# An antibody Fv against a UPF0033 domain: substitutions at the interface

This site presents a binder with a chemically mixed surface. Its strands and neighbouring helices carry aromatic and aliphatic side chains among acids and bases, and burying a charge without a partner is generally costly. The target is a UPF0033 domain-containing protein from a Candidatus Lokiarchaeota archaeon. All structures and reported effects on binding are computational predictions, not experimental measurements.

Target sequence: MRLEEMNEIPNYVDLTCTNLMLKLKINLKKLGEGKVLEFYSNREQFDNIKKPFSKNGYQIEANQVDDNKYHIRIGKK

Starting Fv: VH: EVQLVESGGGLVQPGGSLRLSCAASGFTIYRSDMHWVRQAPGKGLEWVARIIPNLGVTRYADSVKGRFTISADTSKNTAYLQMNSLRAEDTAVYYCSRKGLSFSPGSYVWGQGTLVTVSS VL: DIQMTQSPSSLSASVGDRVTITCRASQDDNLEVAWYQQKPGKAPKLLIYSDDNLQSGVPSRFSGSRSGTDFTLTISSLQPEDFATYYCQQTFKVPFTFGQGTKVEIK

Computed backbone of the complex, before any changes:
């Protein structure tokens, strides 16, 4: 197993909602066509980002992976 | 190219045990969200268990907790469902599936299913 | 646990009809729902993910929507190959429960 084949999904569970929103806005502007931004969030963070990004032309999908930990995927529509 | 193949189904008596295998090809299961879903004859789909191997996360439906164990051997790229203390109501076709990224073709992958019959 | 109550359990419709299948979640928990088609002897096939997003390769006559805890699959003009059983599944929160299924029969 080569280390370059094991991309780590960033864990943002401990970020404030404000810092998460800023980080996402920056990273999504840089996101290429067909690419997906992935990270872990807590429930409150997901609830706060779902509607704003969905209304701004993004697809957002989430599923629970652990207690108060959700795998989030965001891509451009 | 992306494929899941279940095996290990068969006829077993109540109280018996059986281990199902789900061999994956075309992707690695290490970071995959792997699931078992079953369907009793003439009935609907029932979610059974999930594993995310790299996170060490397992979860089970209440109907199988304490009796079934989901596991993965990443070196063989294979997921398993160990079924103990089997009951007649466990009779079903068991599907292995990968819940994938929704933005690409083939992100959700299902195997063909393997039949488990629990009968005297 | 979140129960998904699917209705109707079966329906008969003619080719060309608009078909609507509803799935109701027992709790308003900001859920995400997927829709599957299953033909006899086959594994389920994903049609719709995250309530209203069409899976690649699925015909555009299929669509999904939500209103609160009510999730809907619509087939705008039923075709002969749509003769199948349809399931909803909430895909957000453990346990990932399925609806009971809706059998669509062509008359």
């Amino acid at each position: 197993m080569r280390l370059e084949e094991m991309n780590e999904i960033p864990n943002y569970v401990d970020l404030t909602c404000t810092n998460l929103m800023l980080k996402l806005k920056i990273n999504l502007k840089k996101l290429g066509e067909g690419k997906v931004l992935e990270f872990y969030s807590n429930r409150e963070q997901f609830d706060n980002i779902k509607k704003p990004f969905s209304k701004n032309g993004y697809q957002i999908e989430a599923n629970q992976v652990d207690d108060n930990k959700y795998h989030i995927r965001i891509g451009k529509k | 190219e992306v494929q899941l193949v279940e095996s290990g189904g068969g006829l077993v008596q109540p109280g018996g045990s059986l281990r199902l295998s789900c061999a994956a090809s075309g992707f690695t299961i290490y970071r995959s969200d792997m699931h078992w879903v079953r369907q009793a004859p003439g009935k609907g789909l029932e979610w059974v268990a999930r594993i995310i191997p790299n996170l060490g996360v397992t979860r089970y439906a209440d109907s199988v907790k304490g009796r079934f164990t989901i596991s993965a051997d990443t070196s063989k790229n294979t997921a398993y469902l160990q079924m103990n203390s089997l009951r007649a109501e466990d009779t079903a076709v068991y599907y292995c599936s990968r819940k994938g990224l929704s933005f690409s073709p083939g992100s959700y992958v299902w195997g063909q299913g393997t039949l488990v019959t629990v009968s005297s | 646990d979140i129960q998904m109550t699917q209705s109707p359990s079966s329906l008969s419709a003619s080719v060309g009809d608009r078909v609507t299948i509803t799935c109701r979640a027992s709790q308003d928990d900001n859920l995400e729902v997927a829709w599957y088609q299953q033909k006899p002897g086959k594994a389920p096939k994903l049609l719709i993910y995250s309530d209203d997003n069409l899976q690649s390769g699925v015909p555009s006559r299929f669509s999904g929507s939500r209103s609160g805890t009510d999730f809907t699959l619509t087939i705008s003009s039923l075709q002969p190959e749509d003769f199948a059983t349809y399931y909803c599944q909430q895909t957000f929160k453990v346990p990932f429960t399925f609806g009971q299924g809706t059998k669509v029969e062509i008359k």

Numbering is sequential along each chain. Binder residues are marked VH or VL, and unmarked residues belong to the target. Each step was compared with the working design, the best found up to that point.

## 1. VH Arg50Gly

VH Arg50Gly, in CDR-H2, left the ranking about the same and was not kept. The arginine had hydrogen-bonded to Asn63 and the Gln64 backbone, whereas glycine made no lasting contact. The VH Arg59 salt bridge to Asp66 also disappeared, suggesting that these polar links added little to predicted stability.

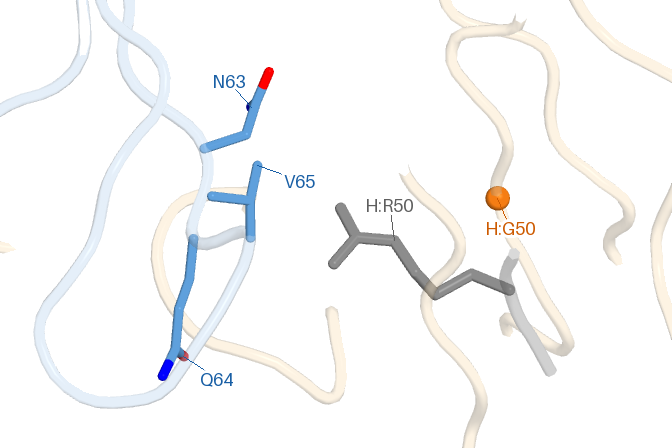
VH Arg50Gly beside Asn63, Gln64 and Val65, with the old side chain gray, the new one orange and target residues blue. Only one of the repeated predictions is pictured each time, with dashes for its possible hydrogen bonds; the text goes by what most predictions agree on, which may be fewer bonds.

## 2. VH Phe103His and VL Asn30Asp

Together, VH Phe103His and VL Asn30Asp ranked worse and were dropped. The phenylalanine in CDR-H3 had lain against Val36, Gln59, Arg73, Ile74 and Gly75, and the asparagine in CDR-L1 had hydrogen-bonded to Asp47. The variant could not be placed reliably. Weaker nonpolar packing and repulsion from Asp47 were both plausible causes, but neither was isolated.

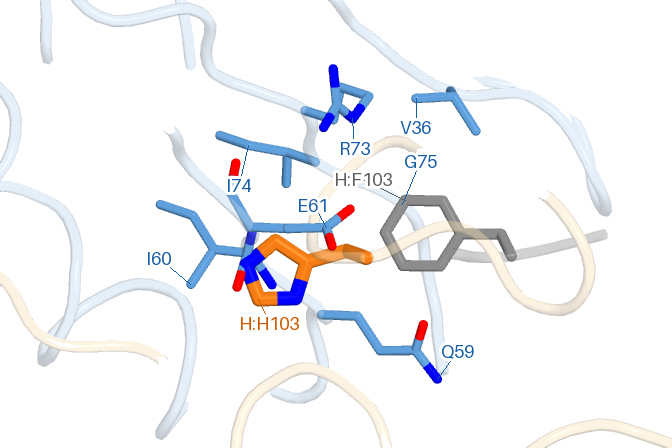
VH Phe103His, laid onto the earlier design's pose, with Val36, Gln59, Arg73, Ile74 and Gly75.

## 3. VH Ser102Lys

VH Ser102Lys made no appreciable difference to the ranking and was set aside. Where the CDR-H3 serine had grazed Glu61, lysine lay along Gln59, Ile60 and Glu61 and hydrogen-bonded to the Ile60 backbone. Losses elsewhere may have offset this, since VL Glu32 left Glu61 and Ala62, and VL Phe92 lost its backbone bond to Gln64.

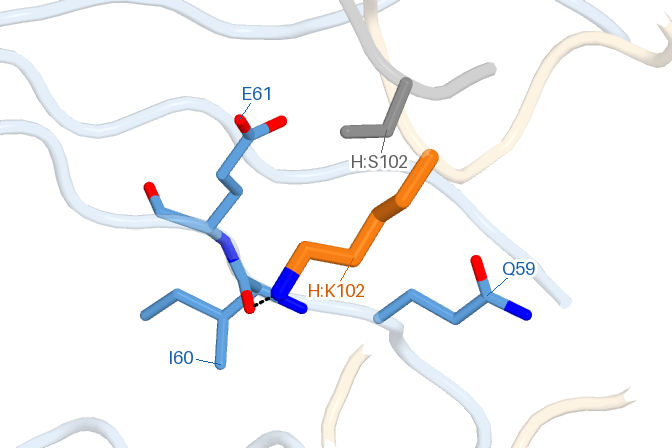
VH Ser102Lys with Gln59, Ile60 and Glu61.

## 4. VH Leu101Lys

With VH Leu101Lys, predicted stability hardly moved, so leucine stayed. Lysine preserved this CDR-H3 position's packing against Arg73 and added a salt bridge to Glu38. The nearby positive charge of Arg73 may have cancelled the benefit.

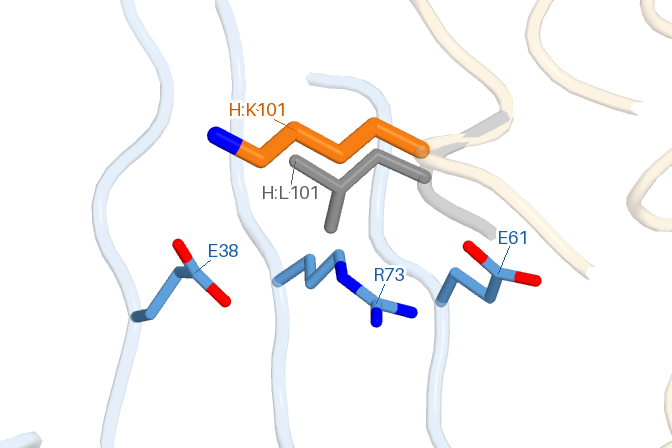
VH Leu101Lys with Glu38, Glu61 and Arg73.

## 5. VL Glu32Phe

VL Glu32Phe was predicted to stabilize the complex greatly and entered the working design. The CDR-L1 glutamate had hydrogen-bonded to the Ala62 backbone but rested against Glu61, another acid. Phenylalanine reached from Ile60, Glu61 and Ala62 on the strand to Phe46 and Lys50 on the helix. The gain probably came from covering this largely nonpolar patch and removing a like charge. Elsewhere, VH Arg31 gained a salt bridge to Glu38, and VL Asn53 a hydrogen bond to Gln59.

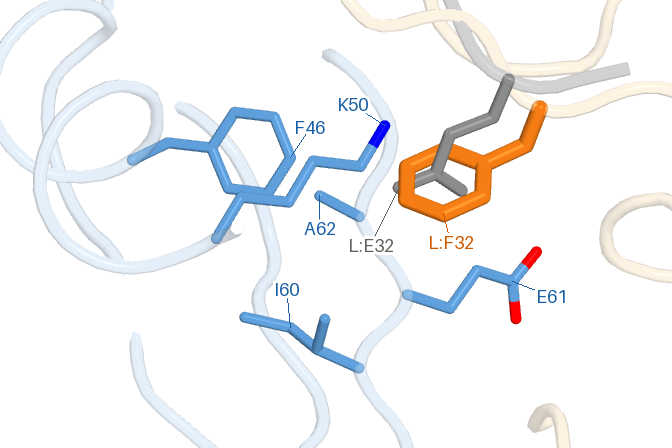
VL Glu32Phe with Phe46, Lys50, Ile60, Glu61 and Ala62.

## 6. VL Asn53Tyr

VL Asn53Tyr, in CDR-L2, ranked level with the working design and was not retained. It traded a hydrogen bond to Gln59 for packing against the same residue, apparently an even exchange.

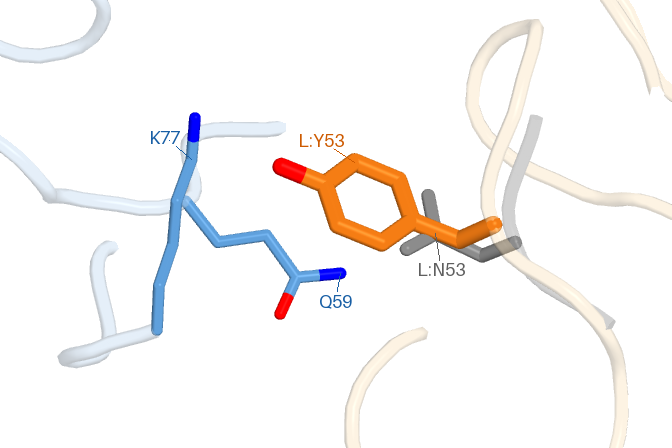
VL Asn53Tyr with Gln59 and Lys77.

## 7. VH Phe27Ile

VH Phe27Ile had little predicted effect and was left behind. The CDR-H1 phenylalanine had made no persistent target contact, and isoleucine only brushed Glu5. The salt bridge from VH Arg31 to Glu38 was lost without evident cost.

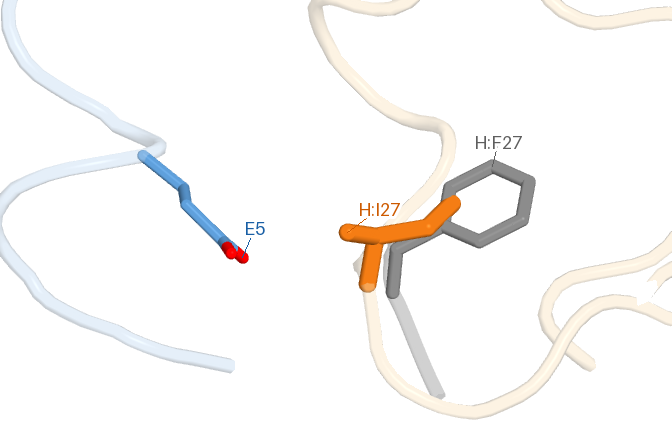
VH Phe27Ile near Glu5.

## 8. VL Phe92Asn

VL Phe92Asn was predicted to destabilize the complex and was rejected. In CDR-L3, the ring had nestled among Arg43, Phe46, Ala62 and Tyr70. Asparagine kept the backbone-to-backbone hydrogen bond with Gln64 but gave up that packing, probably because a small polar amide covers such a pocket poorly. VH Arg31 also lost its contacts with Ile9 and Glu38.

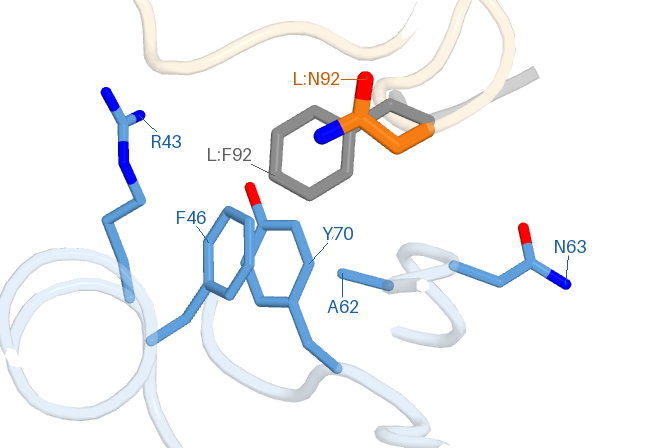
VL Phe92Asn with Arg43, Phe46, Ala62 and Tyr70.

## 9. VL Phe92Trp

VL Phe92Trp ranked worse, and phenylalanine remained. Tryptophan reached the same pocket residues and preserved the Gln64 bond. However, VL Asp29 lost its backbone bond to Arg43, and VL Asn30 shifted its packing from Lys50 to Phe46. The larger ring may have disturbed the adjacent CDR-L1.

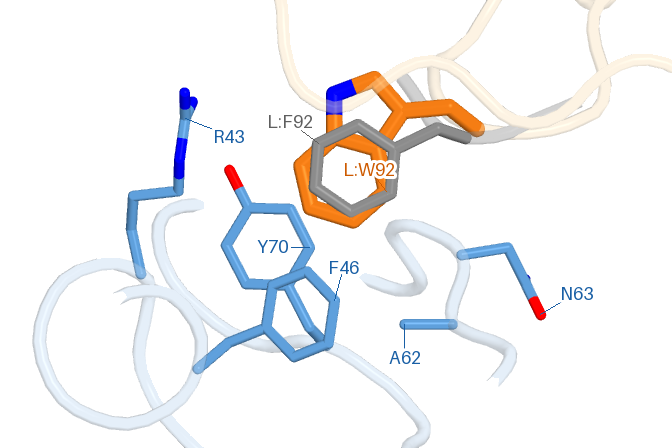
VL Phe92Trp with Arg43, Phe46, Ala62 and Tyr70.

## 10. VL Ser50Phe

VL Ser50Phe ranked far worse and was discarded. The CDR-L2 serine had only skimmed Glu61, while phenylalanine pressed against it, and VL Phe32 lost contact with Ile60. Crowding beside the acid and the existing ring was a possible cause, though the contacts did not fully explain so large a penalty.

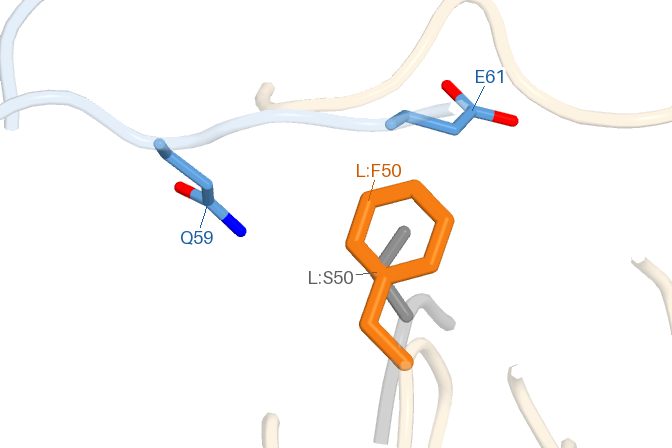
VL Ser50Phe with Gln59 and Glu61.

## 11. VH Tyr108Glu

The ranking was essentially unchanged by VH Tyr108Glu, which was not adopted. This CDR-H3 tyrosine had made only glancing contact with Glu61, and glutamate held no stable contact, so there was apparently little to lose.

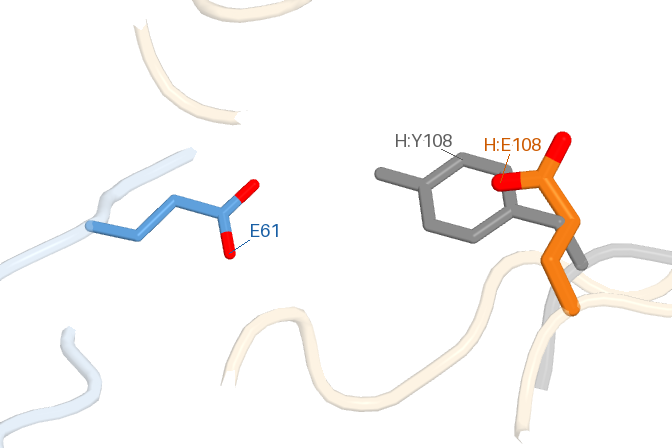
VH Tyr108Glu near Glu61.

## 12. VH Tyr30Trp

VH Tyr30Trp was predicted to be neutral, and tyrosine was retained. In the working design, this CDR-H1 residue lay at the fringe of Glu5. Tryptophan settled against Met6, a chemically suitable partner, but the contact may have been too peripheral to matter.

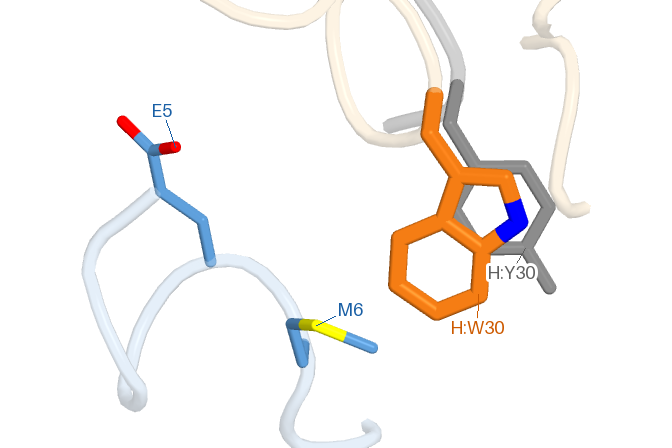
VH Tyr30Trp with Glu5 and Met6.

## 13. VH Leu55His and VL Val94Phe

The combination of VH Leu55His and VL Val94Phe ranked much as before and went no further. In CDR-H2, histidine kept leucine's packing on Tyr40 and added a hydrogen bond to it, but lost Val65. In CDR-L3, phenylalanine kept valine's contacts with Gln64 and picked up Val65. Coverage seemed mainly redistributed, although the individual effects were unresolved.

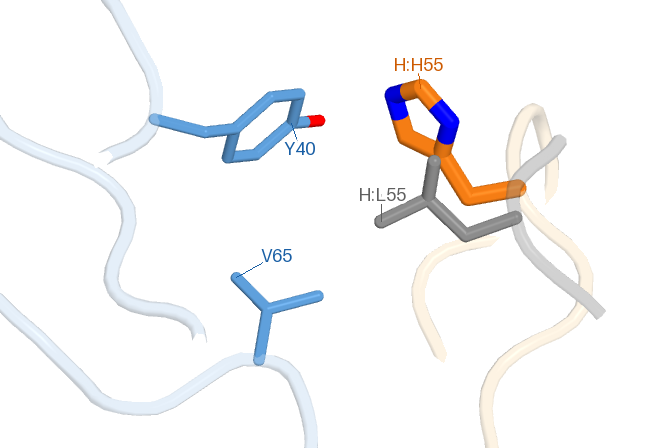
VH Leu55His with Tyr40 and Val65.

## 14. VL Asp29Ser

VL Asp29Ser neither raised nor lowered the ranking appreciably, so aspartate stayed. The salt bridge and backbone hydrogen bond from this CDR-L1 position to Arg43 gave way to a faint contact with Lys50. Neighbouring VL Asp28 took over the salt bridge, which probably cushioned the loss.

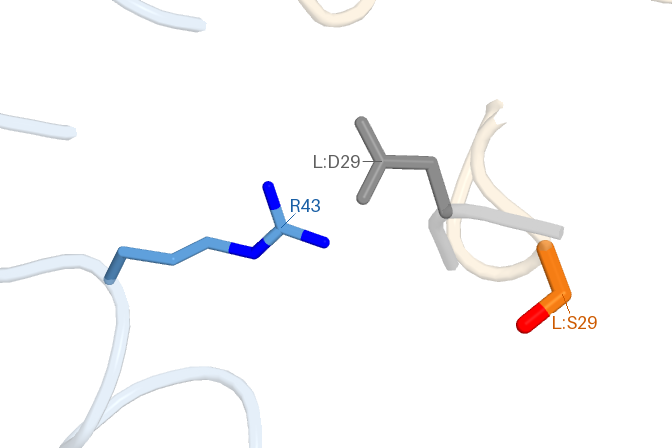
VL Asp29Ser near Arg43.

## 15. VH Arg31Tyr and VL Phe92Tyr

Introducing VH Arg31Tyr with VL Phe92Tyr was predicted to destabilize the complex, and neither was kept. The CDR-H1 arginine had packed against Glu5 and Ile9, bonded to the Asn7 backbone and paired with Glu38, whereas its replacement scarcely reached Asn7. VL Tyr92 held Phe46, Ala62 and Tyr70 but lost Arg43, and the VL Asp29 backbone bond to Arg43 also broke. Either substitution could have been responsible.

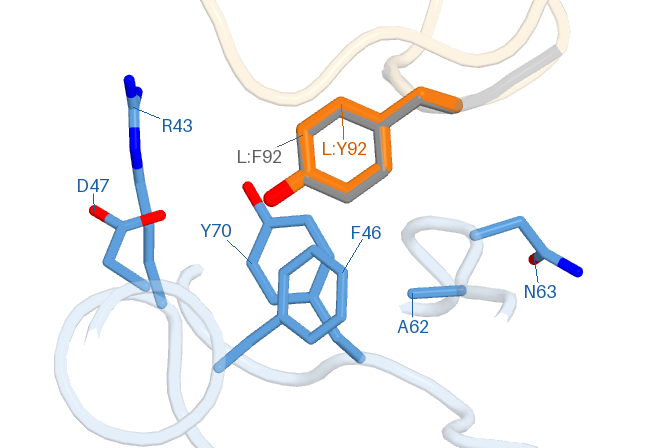
VL Phe92Tyr with Arg43, Phe46, Asp47, Ala62 and Tyr70.

## 16. VH Leu101Tyr

VH Leu101Tyr brought no clear change in rank and was passed over. Like leucine, the ring lay against Arg73. VH Ser102 gained hydrogen bonds to Gln59 and Glu61, while VH Arg31 lost its salt bridge to Glu38. Extra bulk here appeared to offer no net advantage.

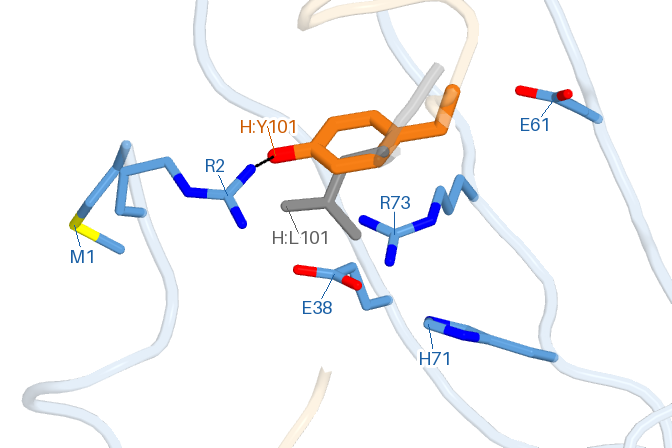
VH Leu101Tyr with Glu38, Glu61, His71 and Arg73.

## 17. VH Asp33His

VH Asp33His ranked better and was carried into the working design. The CDR-H1 aspartate had only just reached Asn63. Histidine hydrogen-bonded to Asn63 and His71 and also packed against His71, so a polar ring probably suited this strand surface better than a short acid. VH Arg31 and VH Arg50 gained bonds to the backbones of Glu5 and Val65, respectively.

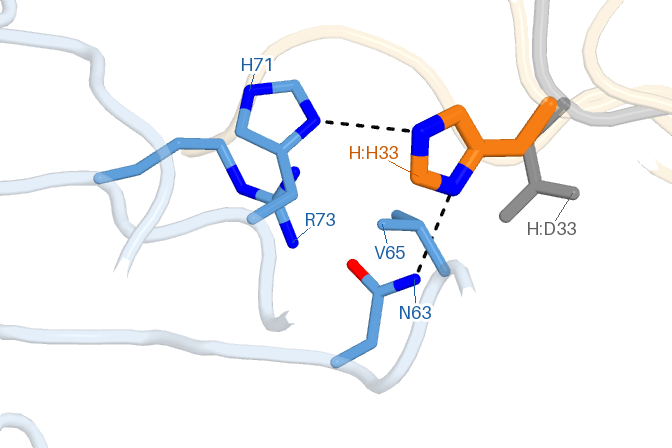
VH Asp33His with Asn63, Val65, His71 and Arg73.

## 18. VH Leu101Ser and VL Phe92Leu

VH Leu101Ser and VL Phe92Leu were together predicted to stabilize the complex, and both were kept. VH Leu101 had by then only loose contact with Glu38 and Arg73. Serine hydrogen-bonded to Glu38, while the VH Gly100 backbone gained a bond to Arg73 and VH Lys99 packed against Glu61 and Arg73. The smaller residue may have let CDR-H3 settle closer.

VL Leu92 gave up Arg43 but retained Phe46, Ala62, Tyr70 and the Gln64 backbone bond, consistent with a pocket suited to moderate nonpolar bulk. The pair ranked better despite losing hydrogen bonds from VH His33 to Asn63 and from VL Asn53 to Gln59. Neither substitution could be credited alone.

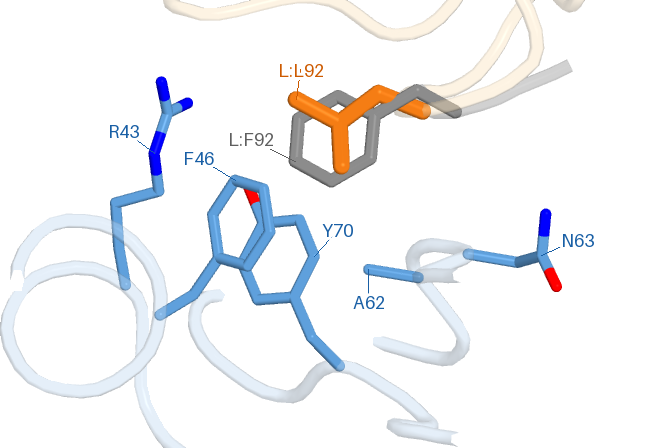
VL Phe92Leu with Arg43, Phe46, Ala62 and Tyr70.

## The resulting design

The best design overall carried VH Asp33His, VH Leu101Ser, VL Glu32Phe and VL Phe92Leu. It ranked far better than the starting Fv, and its interface was predicted with confidence.

Final Fv: VH: EVQLVESGGGLVQPGGSLRLSCAASGFTIYRSHMHWVRQAPGKGLEWVARIIPNLGVTRYADSVKGRFTISADTSKNTAYLQMNSLRAEDTAVYYCSRKGSSFSPGSYVWGQGTLVTVSS VL: DIQMTQSPSSLSASVGDRVTITCRASQDDNLFVAWYQQKPGKAPKLLIYSDDNLQSGVPSRFSGSRSGTDFTLTISSLQPEDFATYYCQQTLKVPFTFGQGTKVEIK

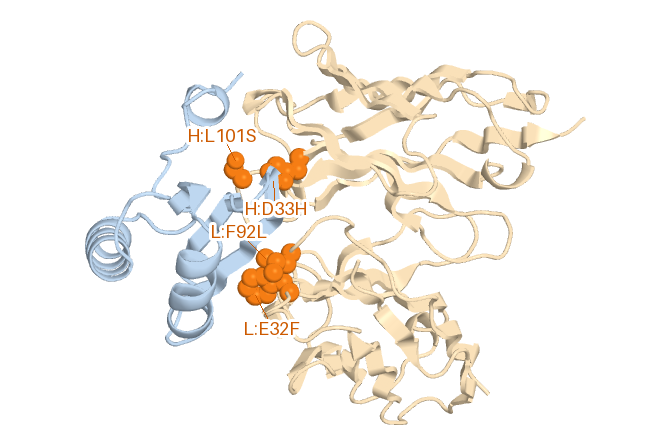
The whole final complex, with the target pale blue, the binder pale orange and side chains that differ from the start as orange spheres.

## What the predictions favor at this site

Above all, the predictions favor nonpolar coverage between helix and strand. VL position 32 did much better with phenylalanine, spanning Phe46, Lys50 and Ile60 to Ala62, than with an acid beside Glu61. At VL position 92, they favor a medium-sized nonpolar side chain against Phe46, Ala62 and Tyr70: phenylalanine or, in the combination tested, leucine.

On VH, they favor histidine at position 33, facing Asn63 and His71. A small polar residue at VH position 101, near Glu38, was supported only as part of a pair. VH Phe103, over Val36 and Ile74, and VH Arg31, beside Glu5 and Glu38, are reasonable to preserve, as is VL Asn30 beside Asp47, although each was changed only in a double substitution.

Added salt bridges and peripheral rings did not reliably improve predicted binding. The substitutions to avoid are asparagine or tryptophan at VL position 92 and, most strongly, a bulky ring in place of VL Ser50, which hydrogen-bonded to the Ile60 backbone in the final model.